# Fitting a nanobody to a DUF732 protein

A tyrosine sits at the very end of our target sequence, in a site otherwise made of helical surface and a short loop. The target is a DUF732 domain-containing protein from Corynebacterium variabile, and the binder is a nanobody. All the structures and binding effects we discuss are computed, and none is measured.

Here is the target: MDGVYADMLQDEGIDVTAGDIARASTAVCDAFDGGAGQGEALGIVEETTGATGWQATRILQAGVLSRCSQYVDSTY

And here is the starting nanobody: QVQLVESGGSLVQPGGSLRLSCAASGRTSSIGVMGWFRQAPGKEREFVAAINVSDGTINYADSAKGRFTLSRDNTKNTVYLQMNSLKPDDTAVYYCAAFVIDREGGKRRLSEYWGQGTQVTVSS

Numbering runs sequentially along each chain, without an antibody scheme. Each step makes one or two swaps in the incumbent, the best design so far.

## Step 1: G32I

We begin in CDR1 with G32I, and predicted affinity is much higher. Glycine only grazes target Met1, whereas isoleucine rests against both Met1 and Tyr5, plausibly covering exposed nonpolar surface. Elsewhere, binder Ile101 gains contact with target Met8, and binder Asn59 loses its hydrogen bond to target Gln70. We keep the swap.

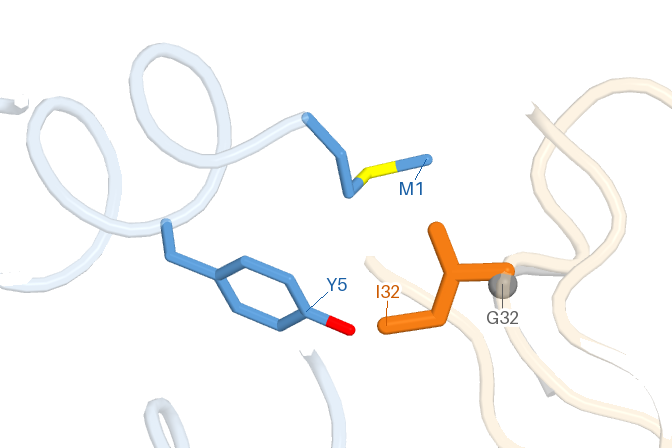
G32I beside target Met1 and Tyr5, with the old side chain gray, the new one orange and target residues blue. These views use one predicted model apiece and draw its polar contacts as dashes; the description keeps to bonds found in a majority of the models.

## Step 2: N59K

With N59K in CDR2, predicted affinity is far lower. The asparagine hydrogen-bonds to target Ser69 and lies against Gln70, while the lysine variant has no reliable bound structure. A long, charged side chain may fit this loop poorly. The incumbent stays.

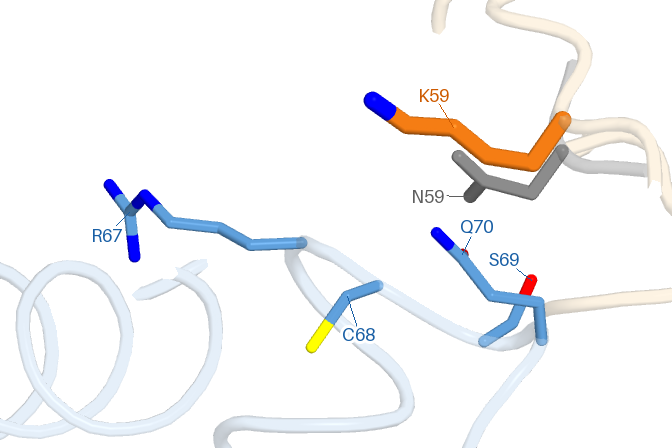
N59K beside the target loop from Arg67 to Gln70.

## Step 3: N59D

N59D gives much lower predicted affinity too, and the binder cannot be placed with confidence. Aspartate is about the size of asparagine, so the failure of both replacements suggests that the contact with target Ser69 favors a neutral amide. We retain Asn59.

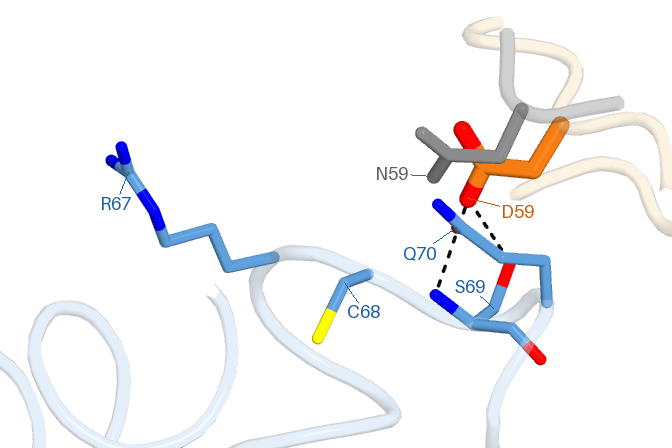
N59D with target Arg67, Cys68, Ser69 and Gln70.

## Step 4: A50P

A50P, also in CDR2, leaves predicted affinity far lower. Alanine scarcely reaches target Ser69, while proline contacts Ser69 and Gln70. Binder Phe47 shifts from target Ser69 to Val72 and Asp73, and binder Arg45 gains packing against Asp73. Meanwhile, binder Phe37 and Glu112 stop packing against target Val72 and Tyr76, respectively. Proline may disturb how the whole binder sits, and we discard it.

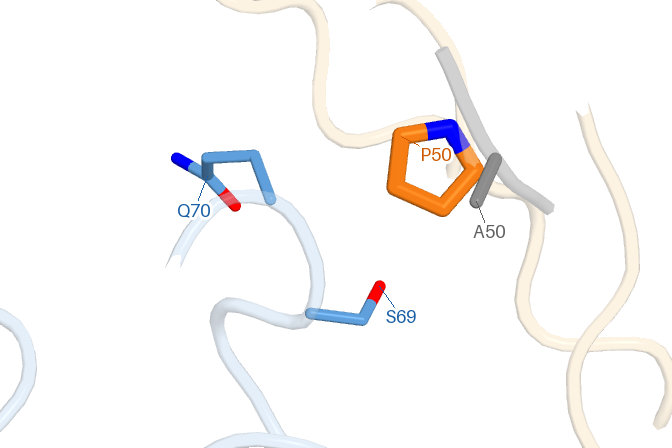
A50P next to target Ser69 and Gln70.

## Step 5: S54D/E112P

Pair CDR2 and CDR3 swaps in S54D/E112P, and predicted affinity is much lower. In the incumbent, Ser54 touches target Met1, and Glu112 both packs against and hydrogen-bonds to that terminal target residue, Tyr76. Proline could not make this side-chain bond, but the new complex is uncertain and either swap could be responsible. Neither stays.

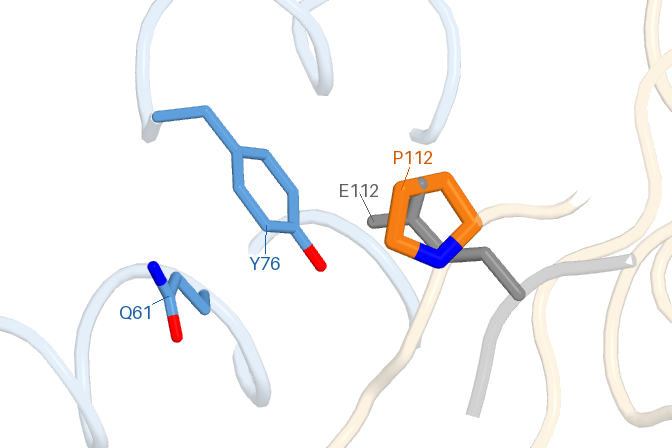
E112P with target Gln61 and Tyr76.

## Step 6: R109I/E112D

For R109I/E112D, both in CDR3, predicted affinity is again far lower. Binder Arg109 only brushes target Met8, and the shorter acid at 112 might fail to reach target Tyr76. With no dependable model of the variant, that remains a guess. The incumbent holds.

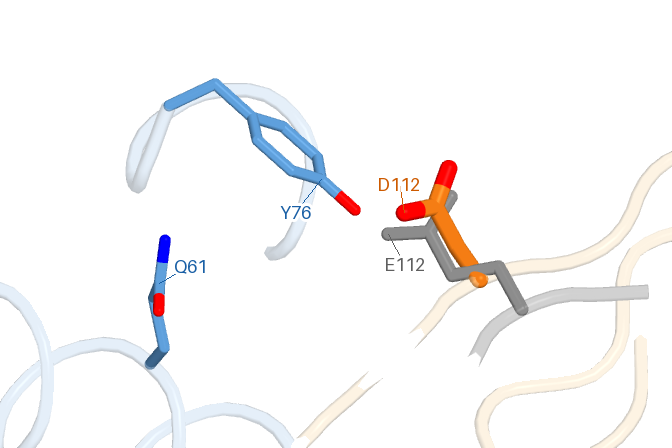
E112D near target Gln61 and Tyr76.

## Step 7: S54G/T57I

Back in CDR2, S54G/T57I yields higher predicted affinity. Glycine gives up most of serine's contact with target Met1, and neither threonine nor isoleucine at 57 steadily touches the target. The contacts do not explain the gain, and we carry both swaps forward.

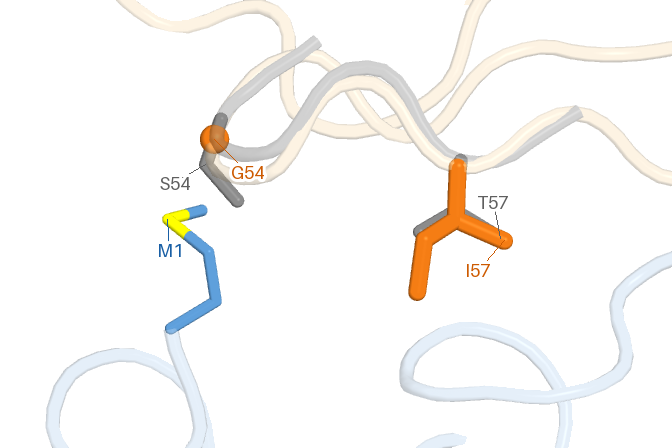
S54G/T57I shown with target Met1.

## Step 8: G54M/R109F

Next comes G54M/R109F, whose predicted affinity is lower. Methionine reaches beyond glycine to lie against target Met1 and Val4, while phenylalanine skims target Met8 and Glu12 just as arginine does. Added contact evidently does not guarantee improvement, and we drop the pair.

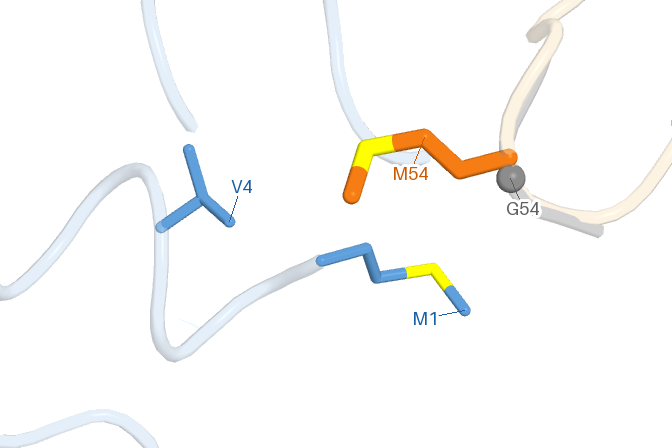
G54M alongside target Met1 and Val4.

## Step 9: G54R/L110Y

G54R/L110Y sends predicted affinity far lower, with no trustworthy binding arrangement. The incumbent's Gly54 hardly meets target Met1, but its Leu110, in CDR3, nestles against target Gln61 and Leu65. Tyrosine may crowd that helix, though the arginine could also be at fault. Both are set aside.

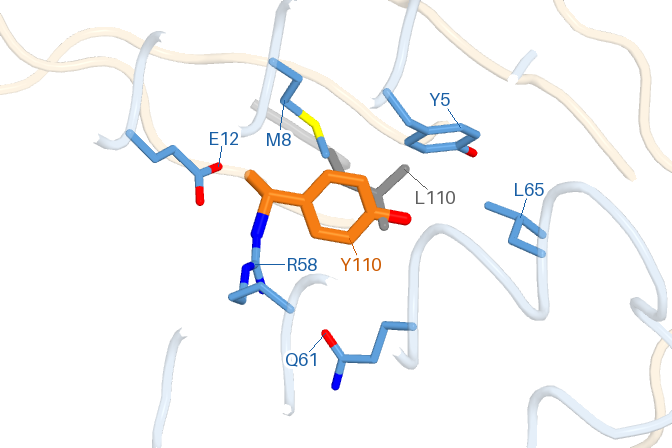
L110Y among target Tyr5, Met8, Glu12, Arg58, Gln61 and Leu65.

## Step 10: I32L/E112L

When we try I32L/E112L, predicted affinity is much lower. The first swap reshapes the side chain facing target Met1 and Tyr5, and the second removes the group that hydrogen-bonds to target Tyr76. Either could matter, and the new contacts are too uncertain to read. We keep the incumbent.

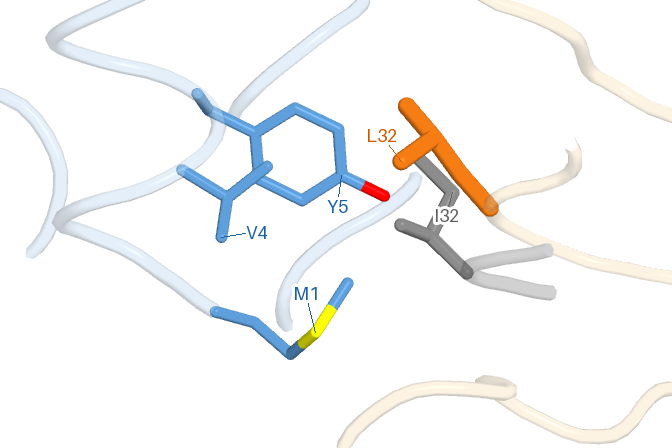
I32L with target Met1, Val4 and Tyr5.

## Step 11: R109Y/L110G

R109Y/L110G also has far lower predicted affinity, and no convincing complex emerges. Binder Arg109 is peripheral, so the likelier cause is losing the leucine that covers target Gln61 and Leu65, although the pair cannot prove it. Neither swap survives.

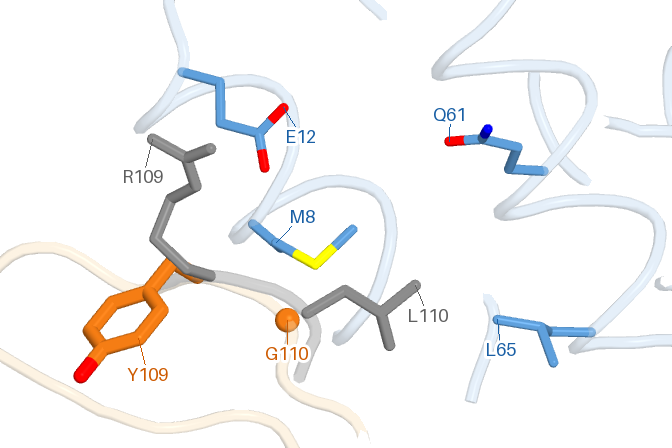
R109Y/L110G near target Met8, Glu12, Gln61 and Leu65.

## Step 12: N52R

The single CDR2 swap N52R makes predicted affinity much lower. Asparagine hydrogen-bonds to the backbone of target Ser66, whereas arginine leaves the binder's placement unresolved. So close an approach to the main chain probably has little room for a long side chain. Asn52 stays.

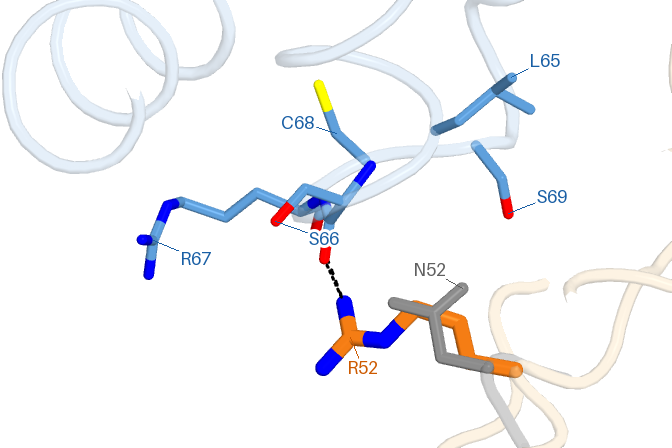
N52R beside the target stretch from Leu65 to Ser69.

## Step 13: V53S

One position along, V53S gives higher predicted affinity. Neither side chain makes lasting contact with the target, but a backbone hydrogen bond appears between binder Phe47 and target Asp73. The effect may be indirect, perhaps through the shape of CDR2. This becomes the incumbent.

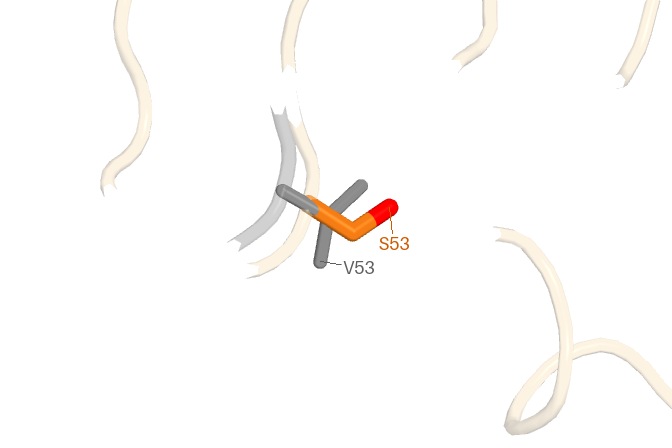
V53S, with no target residue close enough to draw.

## Step 14: V100S/S111I

With V100S/S111I in CDR3, predicted affinity is higher again. Neither position consistently meets the target before or after, so the contacts offer no explanation. We adopt the swaps together.

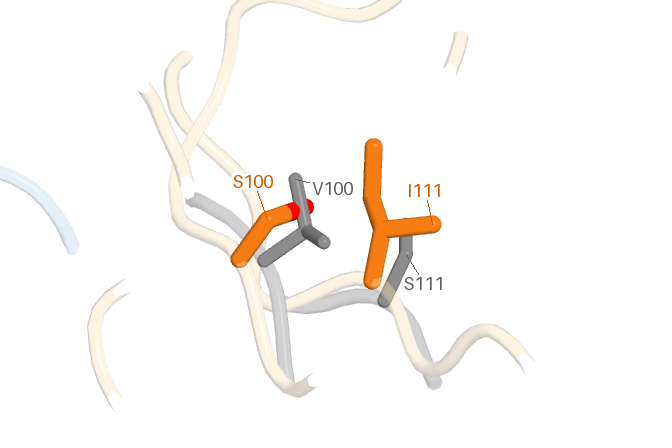
V100S/S111I, with no target residue within drawing range.

## Step 15: V33I/L110I

V33I/L110I, spanning CDR1 and CDR3, comes out far lower in predicted affinity. Binder residue 33 still touches target Leu65, and 110 still touches target Met8, Gln61 and Leu65. However, binder Phe99 loses contact with target Val72. This hydrophobic patch seems sensitive to exact shape, and we reject the pair.

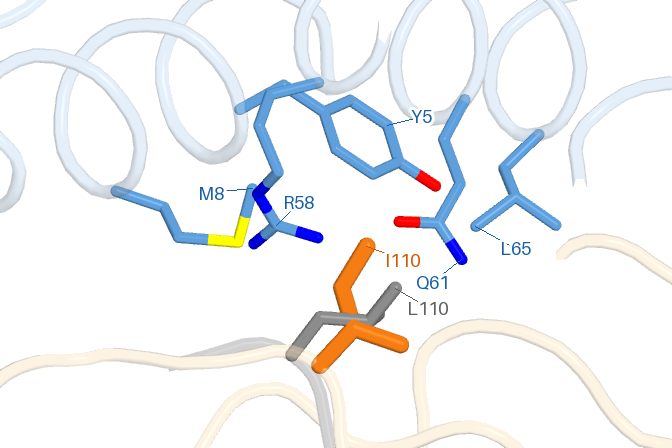
L110I among target Tyr5, Met8, Arg58, Gln61 and Leu65.

## Step 16: R108Y/L110Y

Two CDR3 tyrosines, R108Y/L110Y, bring much lower predicted affinity. Binder Tyr108 keeps the backbone hydrogen bond to target Asp11 and reaches Val4, but arginine's salt bridges to target Asp7 and Asp11 disappear. Binder Tyr110 keeps target Met8 and Leu65 but loses Gln61. Lost charge pairing is a plausible contributor, and the incumbent stands.

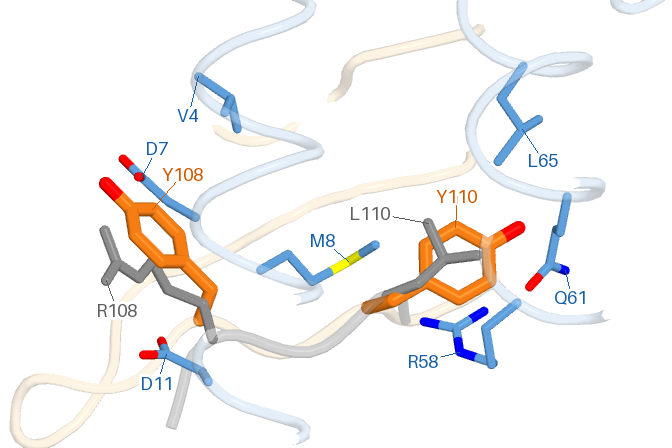
R108Y/L110Y with target Val4, Asp7, Met8, Asp11, Arg58, Gln61 and Leu65.

## Step 17: I101F

After I101F in CDR3, predicted affinity is far lower. Isoleucine fits against target Val4, Tyr5 and Met8, along one helical face. The phenylalanine variant cannot be reliably positioned, perhaps because its ring is too bulky there. We keep Ile101.

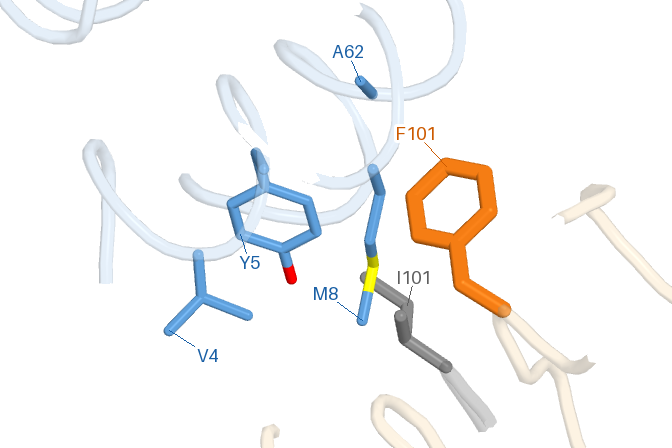
I101F beside target Val4, Tyr5, Met8 and Ala62.

## What this target wants

The best design carries G32I/V53S/S54G/T57I/V100S/S111I. Its interface is confidently modelled, and its predicted affinity is much higher than at the start.

Here is its sequence: QVQLVESGGSLVQPGGSLRLSCAASGRTSSIIVMGWFRQAPGKEREFVAAINSGDGIINYADSAKGRFTLSRDNTKNTVYLQMNSLKPDDTAVYYCAAFSIDREGGKRRLIEYWGQGTQVTVSS

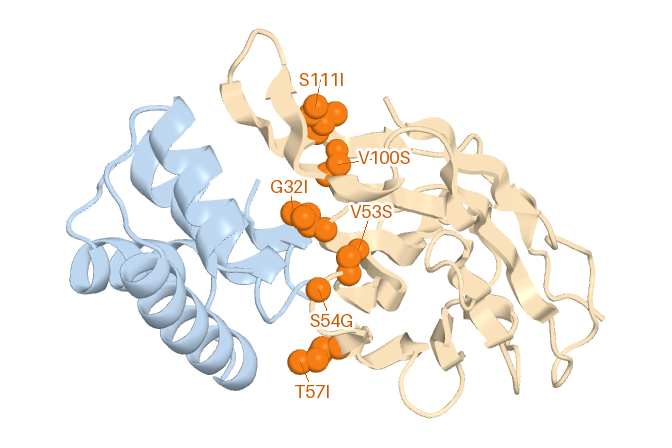
The final complex, with the target pale blue, the binder pale orange and side chains that differ from the start as orange spheres.

So what do the predictions favor? First, they favor closely fitted hydrophobic side chains on the target's helices. Binder Ile32 and Ile101 cover the area around target Tyr5, while binder Val33, Phe99 and Leu110 surround target Leu65. The framework adds Phe37 against target Val72 and Phe47 against target Ser69 and Gln70.

Second, they favor matched polar partners. Binder Arg108 pairs with target Asp7 and Asp11, binder Asn52 and Asn59 bond to the target's Ser66 backbone and Ser69, and binder Glu112 meets target Tyr76. Our evidence at binder positions 33, 108, 110 and 112 comes only from paired swaps, so it is less direct.

Finally, the predictions argue against charge at binder position 59, proline at 50, and bulky replacements at 52 or 101. They favor keeping the established contacts, supplying isoleucine at 32, and exploring neighboring loop positions that touch the target little or not at all.